The site on this DUF2794 domain-containing protein from Alphaproteobacteria posed a mixed chemical problem. Its helices displayed greasy methionine, leucine and valine side chains close to arginines and carboxylates, so an antibody Fv had to cover nonpolar surface while coping with charged groups that are costly to take out of water.

Target sequence: MGVVPFPQRKDAQVGFDRAELARILDLYGRMVAAGHWRDYAIELGREAAVFSAFRRTAERPEIRVEKRPALRQRQGMWALVGEAGAVLKRGHDLGPVLAPVERRLMKLVEE

Starting Fv: VH: QVQLQESGPGLVKPSQTLSLTCSFSGFPLNHPGISLGWIRQPSGKGLEWLAYINVEDDKSYNPSLKSRLTISKDTSKNQVSLKITSVTAADTAVYFCARSFSNIVVYWGQGTLVTVSS VL: DIQMTQSTSSLSASVGDRVTITCRASQRISSYLAWYQQKPGKAVKLLIYYASILRSGVPSRFSGSGSGTDYTLTISSLQQEDFATYFCQQALSTPLTFGQGTKLEIK

Backbone model:
């Protein structure tokens, strides 16, 4: 099983750096352990990098974590997007943007 | 309700091993995303993180103390324990049991004072 | 290791005042920052996590802000019960580290 290669060009693709991806995968792992998610996908494009988390294989994602550098100096480059496509949280830093998912897990530990 | 209760020796002589136990209730230790552990505060000073343990028995230690620390859990007794070997006066502090989520302490125990003195 | 600095160790204020407590990290911590309240004889209490998210049950007069290395806790209208020591903590990486604390005292 190998990573599907894609063409590398001088035009930059948006990607997650190692700390960003580690943070997202840490949350993903905790959500898997809680029984909420089963699969993920990562898509890298010119405008955005997108991490998608799935309740079940071959369904649409329950959430997406989007990095859009073009929005860095506006509302912030990070967004959490819900199943229906609504932006649940946007901001300049990844941690606070993941807050809705963290609150969901926090509620479990408070019960 | 979540409750954390520290138990410790009160007084320990230098060079001995300090043993602490945290008894907890109001939640199962097997809940995903939870770590239990220990934070200490010397009198009038700041807080120092010592160690965490999670449900999968993954352990993390403050590297400045790592060679002297051992954290363990007993899920049948709802307890988490910390041992600190070769104690000195610098180990005198209030020791707090902590229940964390994503490296954030959600619940703190009341703390137990341990004094290291001849 | 990431060092956390609260430059003010003690702060005096009156009931009703707006109070700001600051915290600086030795490197960028990307809003992985929590605030705690410590009162004598009581358990330490989590107020704010991820720099700006208010813990359930914490009064709305508390708020957090900041990014990068510089963070603040604000109490918009100080109440009698808010006299305590406040600590920041970075949650980015181990070893987890705390600021030295800021003691808030009533004038």

The structures were modelled, and every verdict on binding was a prediction from the computed interface rather than a measurement. Numbering ran sequentially along each chain, with no antibody scheme applied. Below, binder residues carry VH or VL, and the rest belong to the target. Each step was compared with the parent, meaning the best design up to that point.

## Step 1: VH F101Y

VH F101Y, in CDR-H3, was predicted to stabilize the complex greatly. The phenylalanine had rested against target L105, M106 and V109. Tyrosine kept L105 and V109 and exchanged M106 for R30, plausibly because a ring with a polar tip suited the border between greasy and charged surface.

Elsewhere, VH Y107 met target E110 and VL Y32 gained a hydrogen bond to D26, while VH S102 lost its bond to R30, so some of the benefit may have been indirect. This variant became the parent.

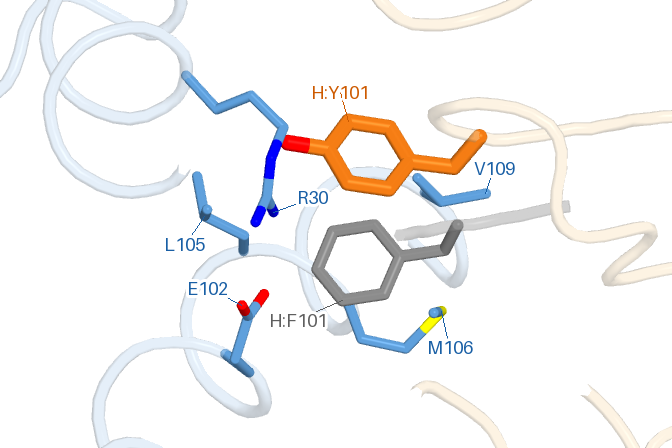
VH F101Y, with the old side chain in gray, the new one in orange, and target R30, E102, L105, M106 and V109 in blue. The close-ups each come from a single predicted structure, whose polar contacts are dashed; a bond that most other predictions lack is treated as absent in the text.

## Step 2: VH F27K

With VH F27K, in CDR-H1, the modelled interaction stayed about the same. Phenylalanine had made no consistent target contact, whereas lysine hydrogen-bonded to the backbone of L108 and lay against E111. However, VH R99 lost its bond to the backbone of target V109, and the gain and loss may have cancelled. The parent was retained.

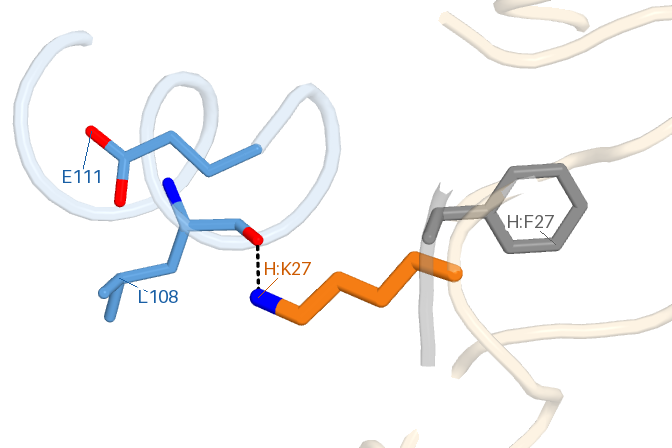
VH F27K beside target L108 and E111.

## Step 3: VL Y32R

VL Y32R, in CDR-L1, gave a poorer predicted binder. Tyrosine had leaned on target D26 and hydrogen-bonded to it. Arginine formed a salt bridge with D26 and a hydrogen bond to its backbone, but also came up against R30. Repulsion between the two arginines probably outweighed the new pairing, and the edit was dropped.

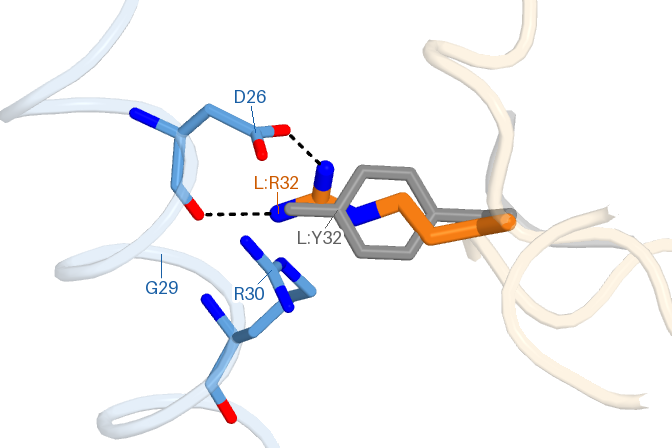
VL Y32R near target D26, G29 and R30, with the old binder superimposed on the new pose.

## Step 4: VL Y50D

The CDR-L2 edit VL Y50D was expected to hurt. Tyrosine had touched both target R30 and E102, with a hydrogen bond to R30. Aspartate gave that up for a salt bridge to R23, placing its negative charge near E102. That repulsion was a likely cost, perhaps compounded by lost contacts between VH V106 and target V109 and between VH Y107 and target E110. Tyrosine stayed.

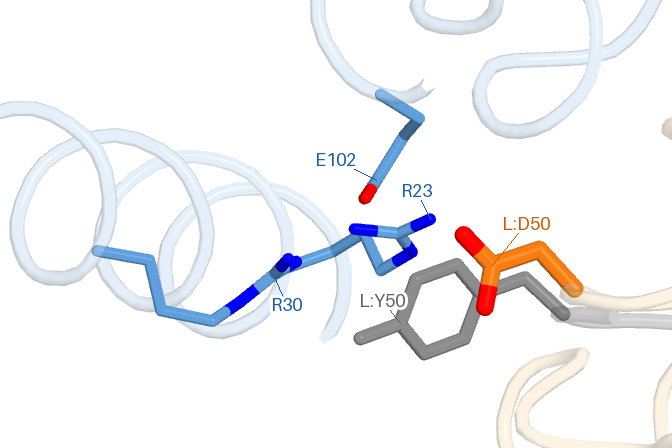
VL Y50D among target R23, R30 and E102.

## Step 5: VH L36V

VH L36V left predicted stability essentially unchanged. Neither side chain at this CDR-H1 position engaged the target consistently, so the conservative swap had little at the interface to alter. VH P32 picked up a contact with target A33 to no evident benefit, and the edit was not carried forward.

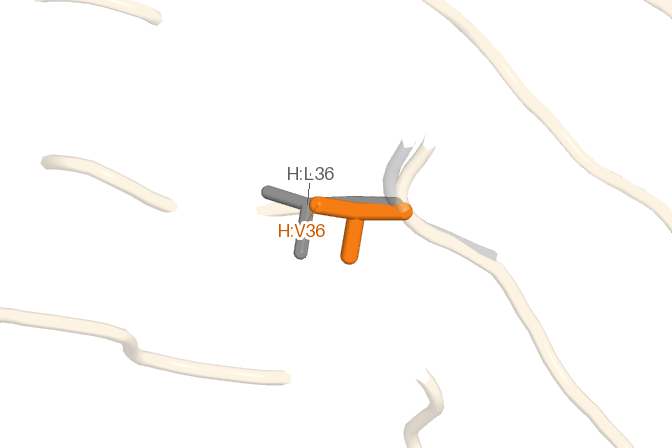
VH L36V, with no target residue near enough to draw.

## Step 6: VL I53R

The modelled interaction got much weaker with VL I53R, in CDR-L2. Isoleucine had nestled against target A99, E102 and R103, while arginine touched only M106 in a shifted pose. A long cation probably fitted poorly where a compact hydrophobe had sat beside R103.

VH E56 gained a salt bridge to target R38, but VL Y32 and VL Y50 lost their hydrogen bonds and VH V106 left target M106. The parent stood.

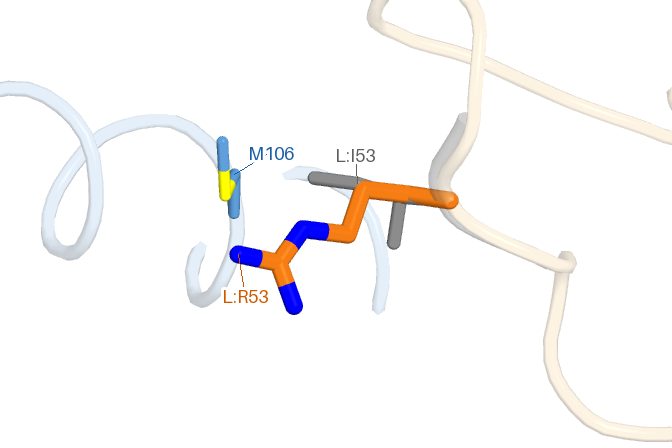
VL I53R and target M106, with the old binder overlaid on the new pose.

## Step 7: VH V106M

VH V106M, in CDR-H3, was predicted to destabilize the complex severely. Valine had fitted against target M106 and V109, whereas methionine contacted M106 and E110, and the pose moved. Despite a few new contacts elsewhere, VL Y32 came away from target D26 and VH Y107 from E110. The longer side chain seemed to disturb the seating of both chains, so valine was kept.

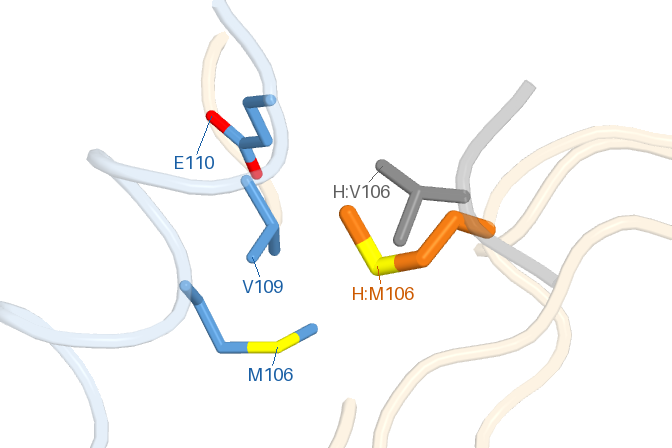
VH V106M next to target M106, V109 and E110.

## Step 8: VH V106Y

VH V106Y produced a far poorer predicted binder and was set aside. The variant could not be placed reliably on the target, leaving no new contacts to compare with valine's hold on M106 and V109. Together with the methionine result, this suggested there was little room for anything larger than valine.

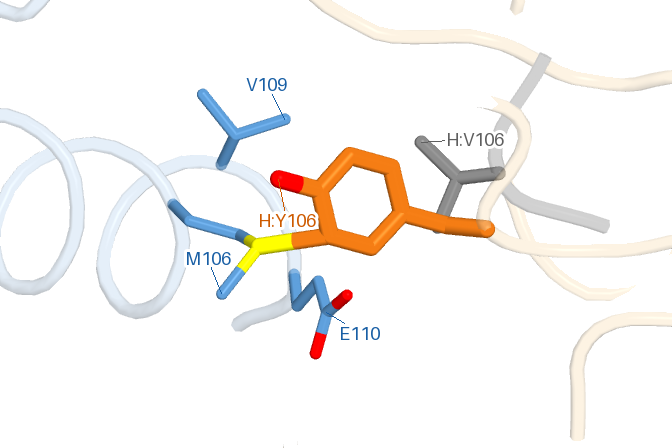
VH V106Y shown with target M106, V109 and E110.

## Step 9: VL S52Y

VL S52Y, in CDR-L2, weakened the modelled interaction. Serine had only grazed target P96, and tyrosine made fuller contact with it. But the pose shifted, and although VH S102 found a hydrogen bond to target D26, the bonds from VL Y32 to D26 and VL Y50 to R30 disappeared. The added bulk apparently cost more across the interface than it gained locally, and the edit was discarded.

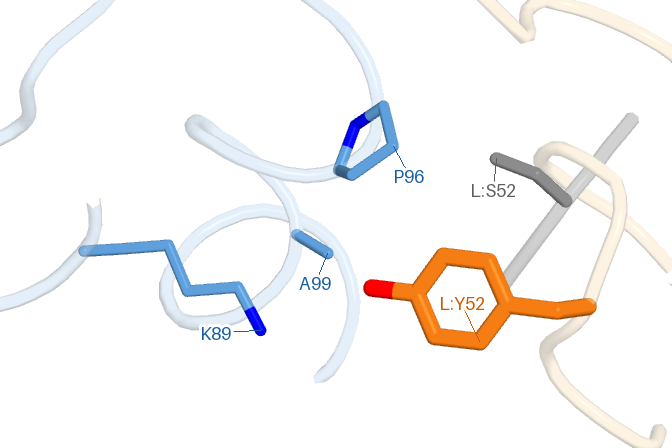
VL S52Y alongside target K89, P96 and A99.

## Step 10: VL S30G

VL S30G, in CDR-L1, was expected to hurt badly. Serine had merely brushed target R23, and the glycine variant had no dependable pose, so the contacts did not explain the size of the loss. Glycine may have loosened the loop that presented VL Y32, though that was conjecture. Serine remained.

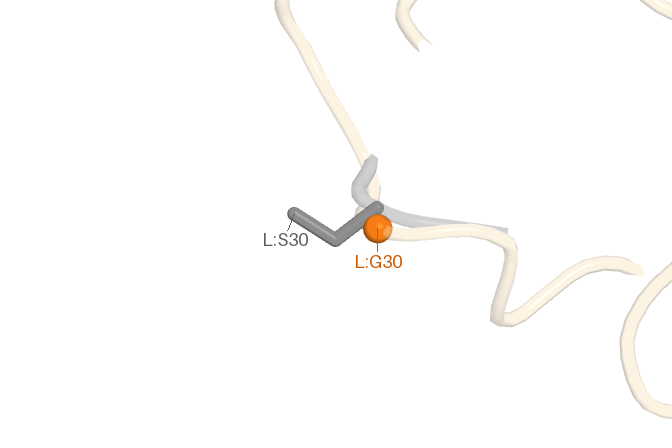
VL S30G placed on the parent's pose, with no target residue close enough to show.

## Step 11: VH G33L

The modelled interaction got stronger with VH G33L, in CDR-H1. Glycine had offered no lasting contact, while leucine reached target R30, A33 and V109, probably filling vacant space with nonpolar surface. VH Y101 also gained a hydrogen bond to R30 and contact with M106, although VH V106 lost target V109 and VH Y107 lost E110. The edit joined VH F101Y in the parent.

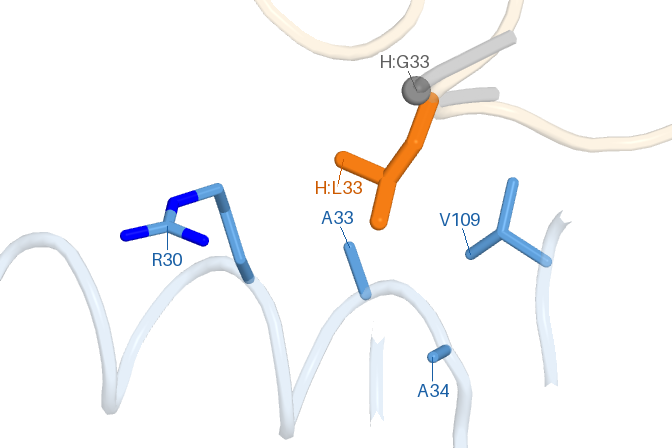
VH G33L with target R30, A33, A34 and V109.

## Step 12: VH P32F

VH P32F, one position earlier in that loop, was predicted to destabilize the complex. Proline had lightly touched target A33, and phenylalanine sat more fully against it, so the contacts gave no reason for the decline. Proline's restraint on the backbone may have mattered more than the extra surface. The parent was unchanged.

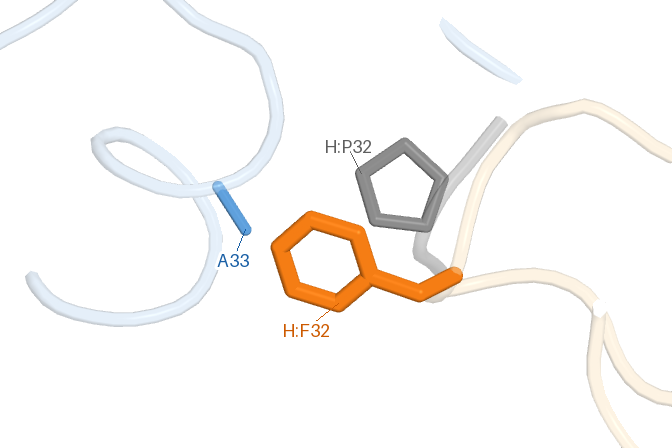
VH P32F beside target A33.

## Step 13: VH Y101K

VH Y101K made a much poorer predicted binder. Tyrosine had covered target L105, M106 and V109 while hydrogen-bonding to R30. In a different pose, lysine instead touched L108 and bonded to its backbone. A flexible, charged chain presumably could not replace the broad nonpolar face that phenylalanine and tyrosine both supplied. Tyrosine was kept.

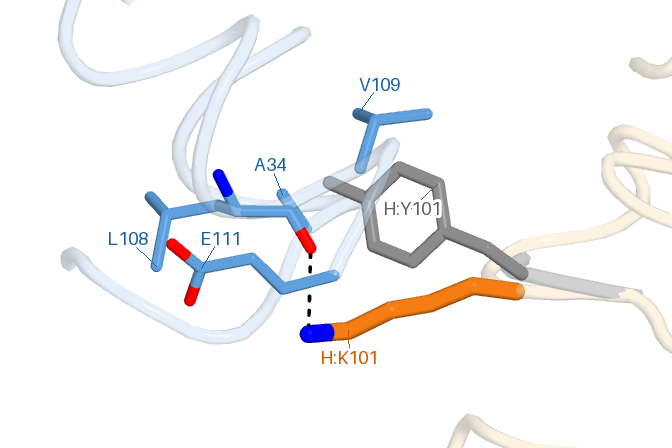
VH Y101K with target A34, L108, V109 and E111, the old binder superimposed on the new pose.

## Step 14: VL Y50Q

VL Y50Q was expected neither to help nor to hurt appreciably. Glutamine preserved tyrosine's contact with target E102 and hydrogen-bonded to R23 instead of R30. The ring therefore looked dispensable, which supported the idea that aspartate had suffered from its charge or shorter reach. With no clear gain, the edit was not adopted.

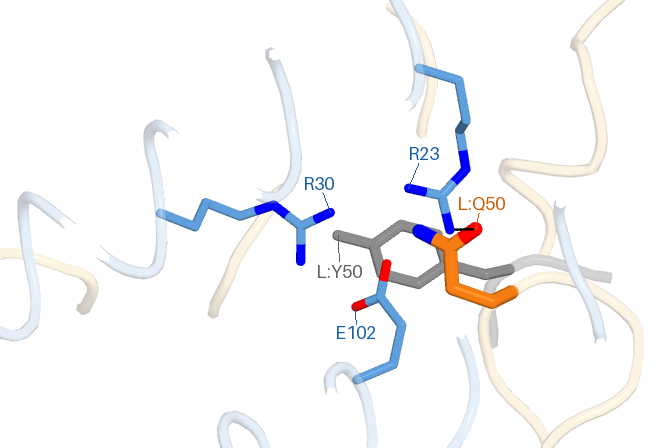
VL Y50Q near target R23, R30 and E102.

## Step 15: VL S31D

VL S31D, in CDR-L1, yielded a better predicted binder. Serine had no persistent target contact in the parent, and aspartate formed a salt bridge with R23. VL Y50D had reached the same arginine, but here the pairing sacrificed no contact and brought no like charge close, which probably explained the difference. The edit was kept.

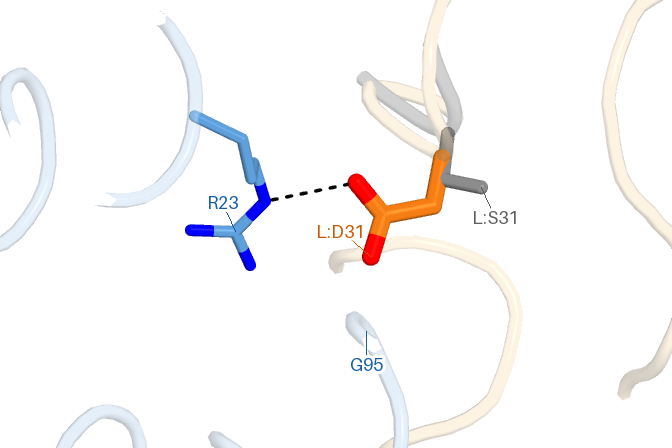
VL S31D with target R23 and G95.

## The resulting design

The best design overall was VH G33L + VH F101Y + VL S31D, a far better predicted binder than the starting Fv, with a confidently modelled interface.

Final Fv: VH: QVQLQESGPGLVKPSQTLSLTCSFSGFPLNHPLISLGWIRQPSGKGLEWLAYINVEDDKSYNPSLKSRLTISKDTSKNQVSLKITSVTAADTAVYFCARSYSNIVVYWGQGTLVTVSS VL: DIQMTQSTSSLSASVGDRVTITCRASQRISDYLAWYQQKPGKAVKLLIYYASILRSGVPSRFSGSGSGTDYTLTISSLQQEDFATYFCQQALSTPLTFGQGTKLEIK

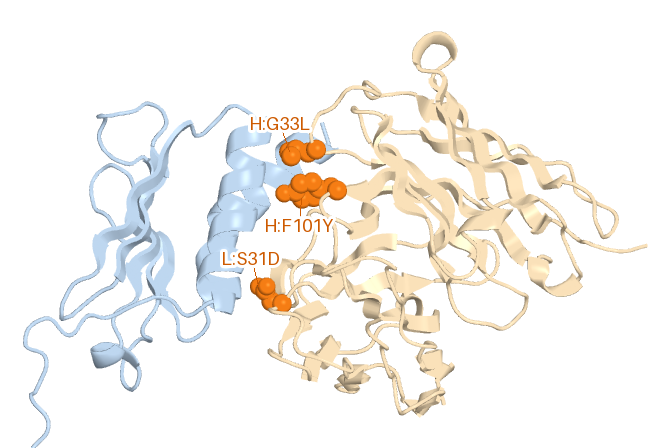
The whole final complex, with the target in pale blue, the binder in pale orange and the side chains that differ from the start as orange spheres.

## What the target wanted

On the nonpolar patch around target M106 and V109, the predictions favored well-fitted hydrophobes. VH Y101 supplied a ring plus a hydrogen bond to R30, VH L33 spanned R30 and V109, and compact VH V106 met M106. VH I34, VH R99 and VL Y49 also contacted this patch, though they were never varied.

Along the charged stretch, the predictions favored neutral hydrogen-bonding side chains where opposite target charges lay together: tyrosine at VL 32, and tyrosine or glutamine at VL 50. Aliphatic VL I53 suited the surface around A99. Acidic VL D31 paired with R23, and the unedited VL R55 with E110.

The predictions argued against enlarging VH V106 or VL S52, putting positive charge at VH 101 or VL 53, and buying a salt bridge at the price of a nearby like charge. They also favored keeping VL S30 and VH P32, whose replacement was costly despite their slight contact with the target.